Substitutions in an antibody Fv against SecB

The target is the bacterial preprotein translocase subunit SecB: MASIGFKTYNFNHISYSKNKELDIENVDTFEVNSDFSAKVAFENEEAYIIMDCQIGNNKPNCPFIINMQLTGVFDIEYENDVEDKNSLKILLTQNAIAILYPYIRSLVSDLTSKANMFDTFIMPVVNVAKMMEENNRIEIVGLDKK

The starting Fv, with each chain numbered sequentially, is: VH: QVQLQESGPGLVAPSQSLSITCTVSGFSLTEYNVNWVRQPPGKGLEWLGMIDYNGVEFYNSALKSRLSISKDNSKSQVFLKMNSLHTDDTARYYCARSESYPLLYWGQGTTVTVSS VL: DIVLTQSPASLSASVGETVTITCRASGNIYIPLAWYQQKQGKSPQLLVYYAKFLVDGVPSRFSGSGSGTQYSLKINSLQPDDFGSYYCQHATLWSTFGGGTKLEIK

Folding the sequences together gives this model.
């Protein structure tokens, strides 16, 4: 069984913009969609999770657009050769992403609160890894390297 | 098969506007981002901007006041417009598809010369 | 704004030699760095993404490495087809390119 340890993270970019296509006069309620994807890359005893997300879009009923890219850095501890690949895949595509999601969630609430243009947007507590997997939004790089 | 092809005016006078069309095939503009990159003769690559699959536009900050990127998803076309041209805007202009931000698929580029 | 400084600006080498090109970032970028090759008169081609992963079909004599602010592209046993220009890129929303490295036959 492999295990992972969270080391650190970094936001490679963060942006908040008012949606210039917002049709304020014809919108009863705002709709804020989210779009997540992840790249999972690893070599030897380190793994990197690169998460991209867009909160909001340019539709007439959405008030803002937020873009972020986050890299999470994890240590890998191996205990078995063959089975470690399968358990590592699960850990990195599920557990590691679940560790990183709260950082994105917190920043979205901070950005929308501090912009003070619209009500604070609080992202739900959800299994974002499962959502991305079901939509084929997780790519694993380097898992089968020899 | 993913392809991108740029079509532009070739020669343009200073102070005029540049318009370049990127026609794409093998993928949908509703699923991928398209970037614009230019290269002056004998010089390096300069990122100009991107339009994402949702239609949100991002620009190089140094050029933002003169640039406009738009697209027509149904025609599979992305458009670059640059106003107030200088001779320094002479370059080969590329469009390129990105999945995240690395640019895997590039057009051949089109040369634009800004000269009186 | 992250500035990428490539070195050397130009390099002469012979077929069969091993060369290393560097890209220094003005701040930590934590892996989303890409490398491109551009042959004379052609479009750039992506070689390496996320600092170290080769695009499918890129020969294994190319290797990328680095983290934080220091990144390198190494080309073992140069072939005639490897001569051209090489660019690094901070592959993020507001993308930037390094100034380039011209690799010429000696």
């Amino acid at each position: 069984m492999a295990s992972i340890g969270f080391k650190t993270y970094n936001f490679n970019h963060i942006s908040y913009s008012k949606n210039k296509e917002l049709d304020i006069e014809n919108v009863d309620t705002f709709e804020v969609n989210s779009d997540f994807s992840a790249k999972v890359a690893f070599e030897n005893e380190e793994a990197y999770i690169i998460m991209d997300c867009q909160i909001g879009n340019n539709k007439p009923n959405c008030p803002f657009i937020i873009n972020m890219q986050l890299t999470g850095v994890f240590d890998i501890e191996y205990e078995n050769d063959v089975e470690d690949k399968n358990s590592l895949k699960i850990l990195l595509t599920q557990n590691a992403i679940a560790i990183l999601y709260p950082y994105i969630r917190s920043l979205v609430s901070d950005l929308t609160s501090k912009a003070n243009m619209f009500d604070t947007f609080i992202m739900p507590v959800v299994n974002v890894a499962k959502m991305m997997e079901e939509n084929n939004r997780i790519e694993i790089v380097g898992l089968d390297k020899k | 098969q993913v392809q991108l092809q740029e079509s532009g005016p070739g020669l343009v006078a200073p102070s005029q506007s540049l318009s370049i069309t990127c026609t794409v095939s093998g993928f949908s503009l509703t699923e991928y981002n398209v970037n614009w990159v230019r290269q002056p003769p004998g010089k390096g690559l300069e990122w100009l901007g991107m339009i994402d699959y949702n239609g949100v536009e991002f620009y190089n900050s140094a050029l933002k006041s003169r640039l406009s990127i738009s697209k027509d998803n149904s025609k599979s076309q992305v458009f670059l417009k640059m106003n107030s041209l200088h001779t320094d805007d002479t370059a080969r202009y590329y469009c390129a598809r990105s999945e995240s931000y690395p640019l895997l698929y590039w057009g051949q580029g089109t040369t634009v010369t800004v000269s009186s | 704004d992250i500035v990428l400084t490539q070195s050397p600006a130009s390099l002469s080498a012979s077929v069969g030699e091993t060369v290393t090109i560097t890209c220094r970032a003005s701040g930590n970028i934590y892996i989303p760095l890409a490398w491109y090759q551009q042959k004379q008169g052609k479009s750039p081609q992506l070689l390496v993404y996320y600092a170290k992963f080769l695009v499918d079909g890129v020969p294994s004599r190319f290797s990328g490495s680095g983290s934080g602010t220091q990144y390198s592209l190494k080309i073992n046993s140069l072939q005639p087809d490897d001569f051209g220009s090489y660019y690094c890129q901070h592959a993020t929303l507001w993308s930037t390119f390094g100034g380039g490295t011209k690799l010429e036959i000696k």

All structures and binding effects here come from computation, not from measurement.

Introducing light Tyr30Gln + Tyr50Arg into the starting design greatly decreases its predicted affinity. Light Tyr30 normally lies against target Asn10 and Thr71, with a backbone hydrogen bond to the latter, while light Tyr50 rests on target Lys39 and Ile50. The mutant has no reliable pose. Losing both rings and bringing arginine near a lysine are plausible causes, but their shares can't be separated.

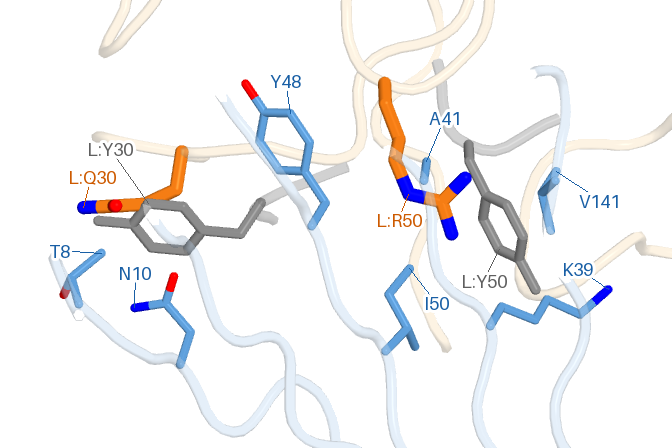
Light Tyr30Gln + Tyr50Arg near target Asn10, Lys39 and Ile50, with old side chains gray, new ones orange and target residues blue. Throughout, dashed lines are the polar contacts of just the one model drawn; only those that persist from model to model count as bonds in the text.

If you make heavy Asp52Asn + Tyr53Lys + light Lys52Ser, predicted binding goes sharply down. In the starting design, heavy Asp52 hydrogen-bonds to target Gln54, heavy Tyr53 to target Asp35, and light Lys52 forms a salt bridge with target Glu43. The mutant can't be placed with confidence, so there are no new contacts to explain the drop.

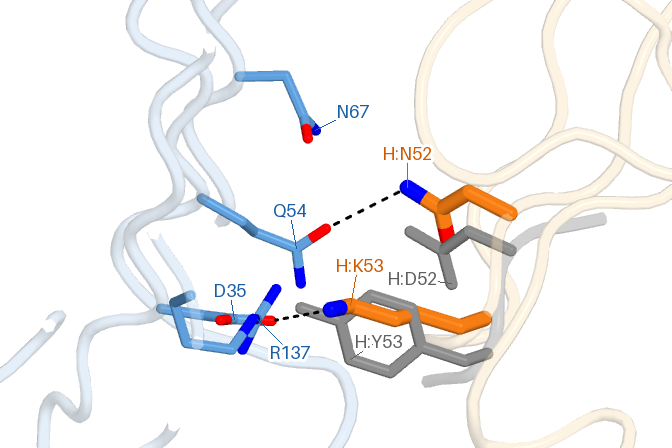
Heavy Asp52Asn + Tyr53Lys with target Asp35, Gln54 and Arg137.

Heavy Gly55Thr + light Ile29Met, compared with the running best, is predicted to roughly preserve affinity. Heavy position 55 only grazes target Asn58 either way, and light Met29 gives up the isoleucine's faint touch on target Asn12. Both positions seem peripheral. The salt bridge from light Lys52 to target Glu43 also disappears, suggesting it matters little. The starting design stays.

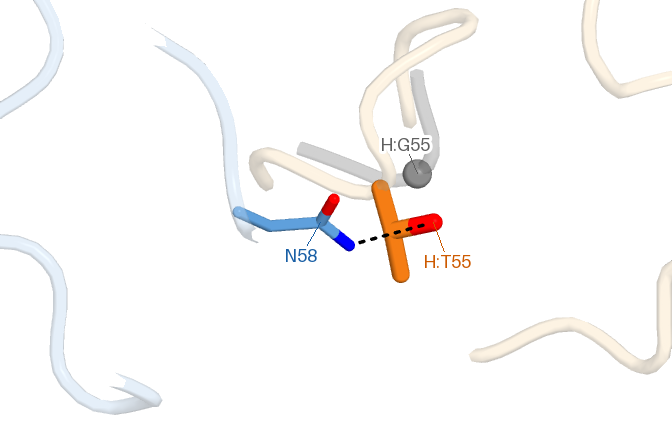
Heavy Gly55Thr beside target Asn58.

Looked at heavy Glu57Asp + light Pro32Leu next. Predicted call: greatly enhances binding. The shorter heavy Asp57 loses the salt bridge to target Lys20. In CDR-L1, light Pro32 sat against target Asn12, whereas leucine reaches target Ile50, a hydrophobic side chain on a strand. Heavy Asn54 also gains a hydrogen bond to target Asp35, while heavy Tyr101 leaves target His13 and Gln69. The leucine-isoleucine packing is the likeliest benefit, though neither substitution is tested alone. This becomes the running best.

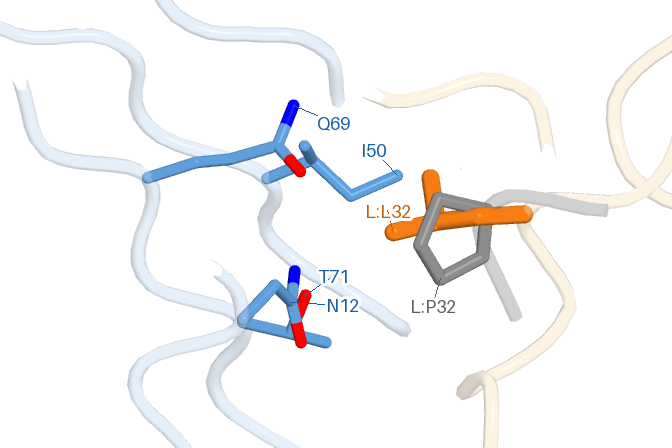
Light Pro32Leu among target Asn12, Ile50, Gln69 and Thr71.

What heavy Tyr101Lys + light Tyr30Trp + Leu32Ala is predicted to do, basically, is reduce binding a lot. Heavy Tyr101, in CDR-H3, now packs against and hydrogen-bonds to target Asp52, but lysine finds no stable partner despite its complementary charge. Light Ala32 falls short of target Ile50. Light Trp30 keeps the tyrosine's packing on target Asn10, Thr71 and Val73 and adds Thr8, but the pose shifts, and that extra surface apparently can't offset the losses.

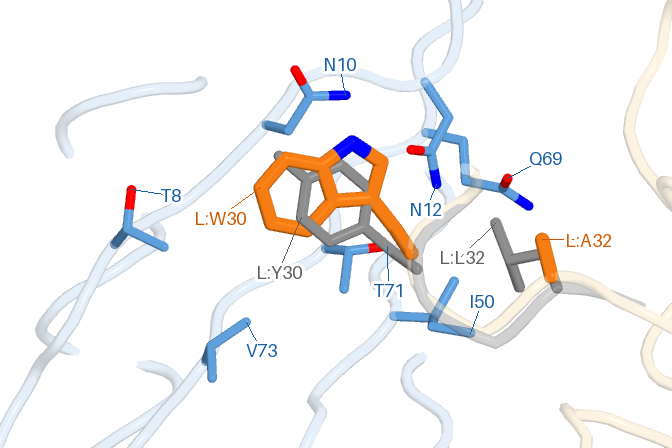
Light Tyr30Trp + Leu32Ala with target Thr8, Asn10, Ile50 and Val73.

Introducing light Tyr49Trp + Phe53Trp decreases predicted affinity. At light framework position 49, tyrosine rests on target Val141, while tryptophan merely brushes target Glu139. Light Trp53 meets the same target Ala41, Val141 and Gly142 as phenylalanine. The bigger rings thus add no packing, and the lost valine contact may account for the decline.

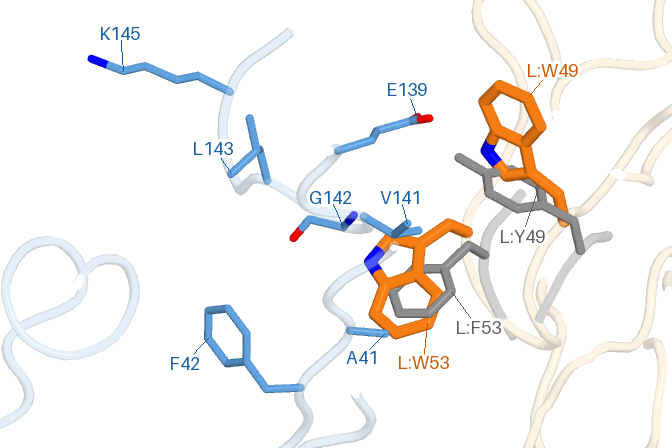
Light Tyr49Trp + Phe53Trp near target Ala41, Glu139, Val141 and Gly142.

If you make heavy Asn54Tyr + Tyr101Val + light Lys52Asn, expected binding falls steeply. These replace the side chains that hydrogen-bond to target Asp35 and Gln54 (heavy Asn54), hydrogen-bond to target Asp52 (heavy Tyr101) and pair with target Glu43 (light Lys52). No trustworthy pose emerges. Tyrosine may be too bulky for the asparagine's spot, and valine has no side-chain hydrogen bond to offer, but the blame can't be assigned.

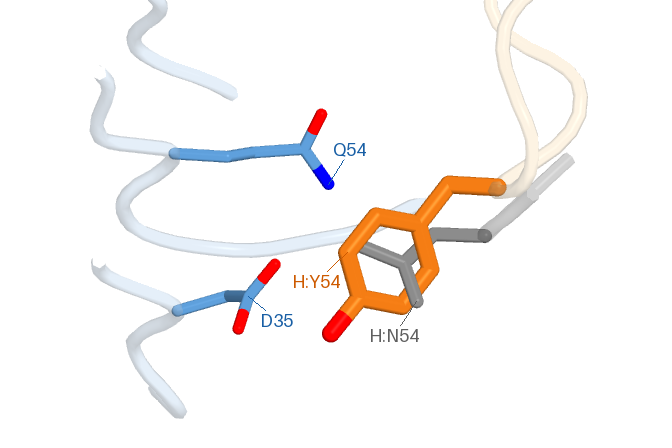
Heavy Asn54Tyr with target Asp35 and Gln54.

Heavy Ser100Glu + light Leu32Arg, compared with the running best, is predicted to reduce affinity severely. Where serine hardly met the target, heavy Glu100 forms salt bridges with target Lys39 and Arg137 and a hydrogen bond to Ser37, but also presses against the like-charged target Asp52. Light Arg32 trades packing on target Ile50 for a salt bridge to that aspartate and hydrogen bonds to target Asn12, Thr71 and the Leu70 backbone. Charged groups must shed water to enter an interface, and these bonds probably don't repay that cost plus the lost hydrophobic contact.

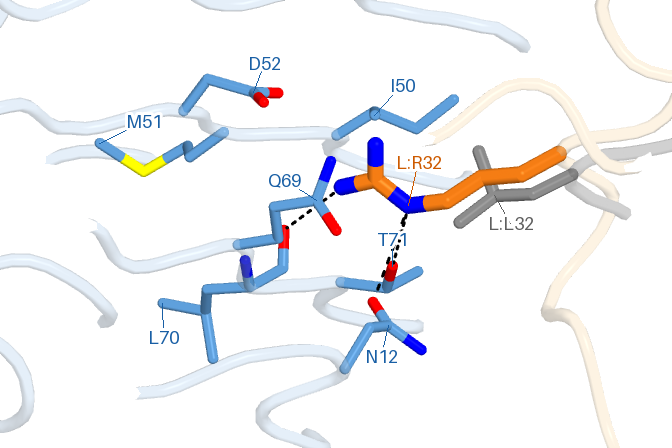
Light Leu32Arg among target Asn12, Ile50, Asp52, Leu70 and Thr71.

Looked at heavy Asp52Asn + Tyr53Lys + Glu99Asp. Predicted call: enhances binding. In CDR-H2, heavy Asn52 keeps the hydrogen bond to target Gln54 without carrying a charge. Heavy Lys53 replaces the tyrosine's hydrogen bonds to target Asp35 and Arg137 with a salt bridge to Asp35, though it sits near the positive arginine. Heavy Asp99 forms a salt bridge with target Lys39 that glutamate lacked in the running best, while staying close to the negative target Glu139. Better charge pairing is a reasonable reading of the combined gain, and all three substitutions are carried forward.

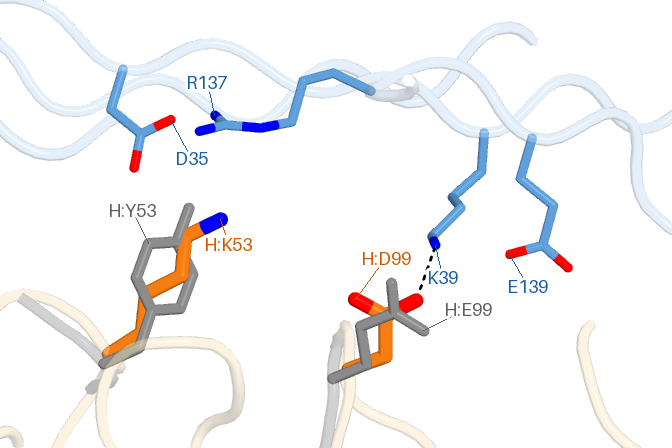
Heavy Tyr53Lys + Glu99Asp with target Asp35, Lys39, Arg137 and Glu139.

What light Lys52Ser + Ala91Leu does, in the prediction, is boost binding. Light Ser52 gives up the salt bridge and packing with target Glu43, so that pairing again looks dispensable. In CDR-L3, light Ala91 had no lasting contact, whereas Leu91 hydrogen-bonds to target Gln69 through its backbone, so leucine may help by positioning the loop. Both are kept. The running best now includes all of heavy Asp52Asn + Tyr53Lys + light Lys52Ser, which fared so poorly in the starting design, so their effect seems to depend on the surrounding residues.

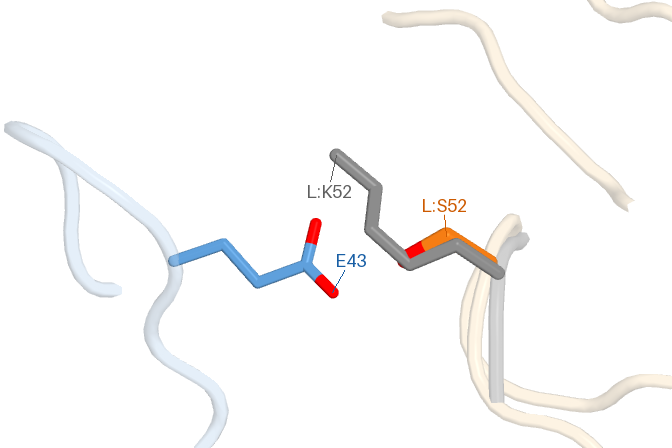
Light Lys52Ser beside target Glu43.

Introducing heavy Lys53Gln + Val56Leu leaves predicted affinity about unchanged. Heavy Gln53 only skims target Asp35 and Arg137, losing both the salt bridge and the repulsion. Heavy Leu56 keeps the valine's contact with target Ile65 and adds target Gln54, to which heavy Asn54 also regains a hydrogen bond. Gains and losses may cancel, and the running best stays.

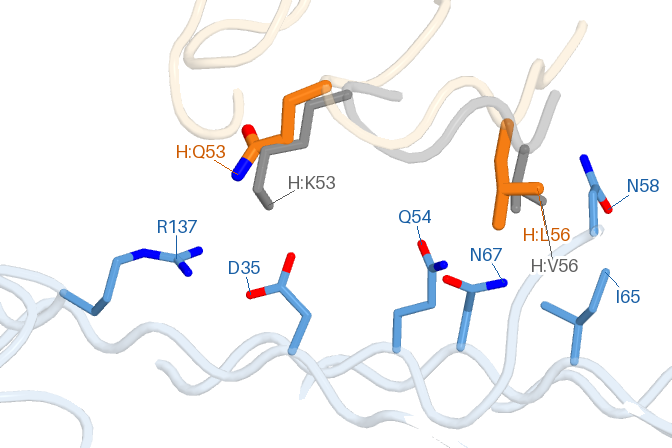
Heavy Lys53Gln + Val56Leu with target Asp35, Gln54, Ile65 and Arg137.

If you make heavy Tyr101Phe + light Leu32Gly, modelled binding goes far down. Heavy Phe101 still lies against target Asp52 and Gln69 but lacks the hydroxyl that bonded to the aspartate. Light Gly32 has no side chain to replace the leucine's packing on target Asn12 and Ile50, and may loosen the loop. Light Tyr50 also loses target Val141. Either substitution could be responsible.

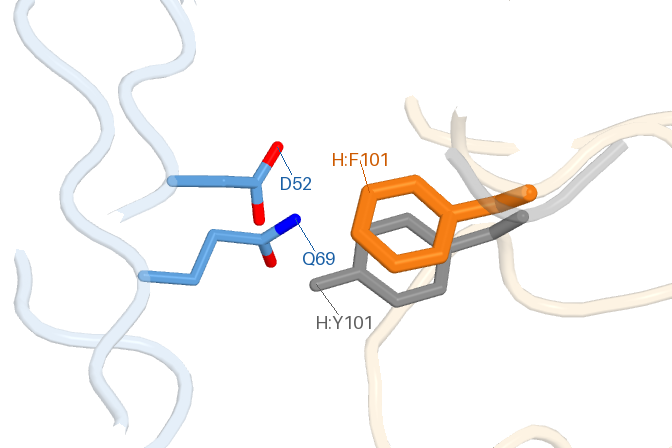
Heavy Tyr101Phe with target Asp52 and Gln69.

Light Leu32Tyr + Phe53Gln, compared with the running best, is predicted to weaken affinity greatly. Light Tyr32 still reaches target Ile50 but not Asn12, and light Gln53 keeps target Val141 but not Ala41. Despite small gains nearby, heavy Asp99 loses its salt bridge with target Lys39 and light Tyr49 leaves target Val141. Simply touching the isoleucine may not be enough: a ring may fit worse than leucine, or glutamine may suit the nonpolar patch poorly.

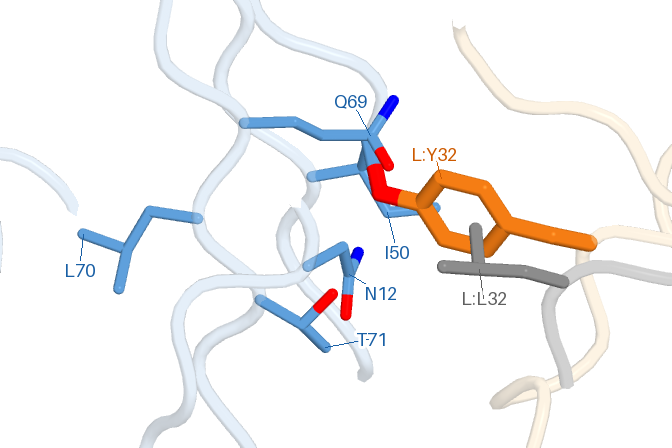
Light Leu32Tyr among target Asn12, Ile50, Gln69 and Thr71.

Looked at heavy Phe58Tyr + light Tyr30Asn. Predicted call: reduces binding. Heavy Tyr58 keeps its packing on target Asn67 and adds a hydrogen bond to it. Light Asn30 hydrogen-bonds to target Asn10 and still meets Thr71, but loses the ring's coverage of target Tyr48 and Val73. Heavy Tyr101 also slips off target Gln69. The new hydrogen bonds seem to be worth less than the lost packing.

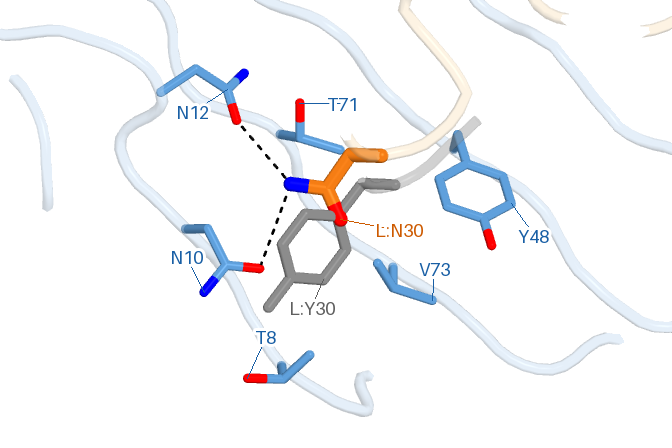
Light Tyr30Asn with target Asn10, Tyr48, Thr71 and Val73.

What heavy Val56Trp + light Leu32Asn is expected to do is cut binding drastically. Heavy Val56 had packed against target Ile65, and light Leu32 against target Asn12 and Ile50. The mutant gives no dependable pose. Tryptophan might crowd a site that accepted leucine, and asparagine is a polar partner for an isoleucine, but both explanations are guesses.

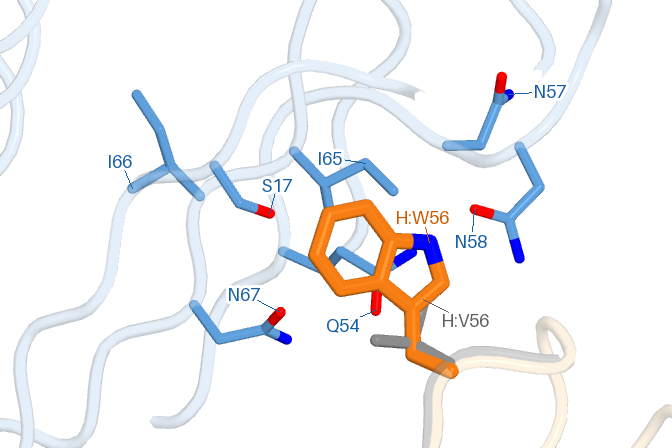
Heavy Val56Trp, laid onto the running best's pose, near target Gln54, Asn58, Ile65 and Asn67.

The best design overall carries heavy Asp52Asn + Tyr53Lys + Glu57Asp + Glu99Asp and light Pro32Leu + Lys52Ser + Ala91Leu. It is predicted to bind far better than the start, with a confidently modelled interface.

Its sequence is: VH: QVQLQESGPGLVAPSQSLSITCTVSGFSLTEYNVNWVRQPPGKGLEWLGMINKNGVDFYNSALKSRLSISKDNSKSQVFLKMNSLHTDDTARYYCARSDSYPLLYWGQGTTVTVSS VL: DIVLTQSPASLSASVGETVTITCRASGNIYILLAWYQQKQGKSPQLLVYYASFLVDGVPSRFSGSGSGTQYSLKINSLQPDDFGSYYCQHLTLWSTFGGGTKLEIK

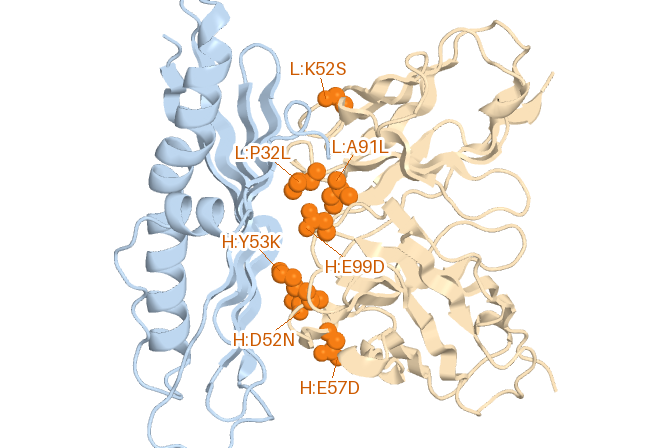
The whole final complex, with the target pale blue, the binder pale orange and side chains that differ from the start as orange spheres.

For this target, the predictions favor close nonpolar packing from the light chain across the strands. The clearest preference is a medium-sized aliphatic side chain, leucine, at light 32 against target Ile50 and Asn12. Every mutant replacing it with something smaller, polar, charged or aromatic fares much worse, although each carries other substitutions too. They also favor tyrosine at light 30 over target Asn10, Tyr48, Thr71 and Val73, and the original aromatics at light 49, 50 and 53 around target Val141. Light Leu91 adds a backbone bond to target Gln69.

On the heavy chain, the predictions favor tyrosine at 101, offering both ring and hydroxyl to target Asp52, and a short acid at 99 for target Lys39. They also favor small amides at 52 and 54 for target Gln54 and Asp35, and valine or leucine at 56 against target Ile65. Lysine at heavy 53 pairs with target Asp35 but looks replaceable, and the salt bridges to target Lys20 and Glu43 appear optional. The things to avoid are trading packing for extra polar bonds, crowding new charges around target Asp52, and using tryptophan where a smaller side chain already fits.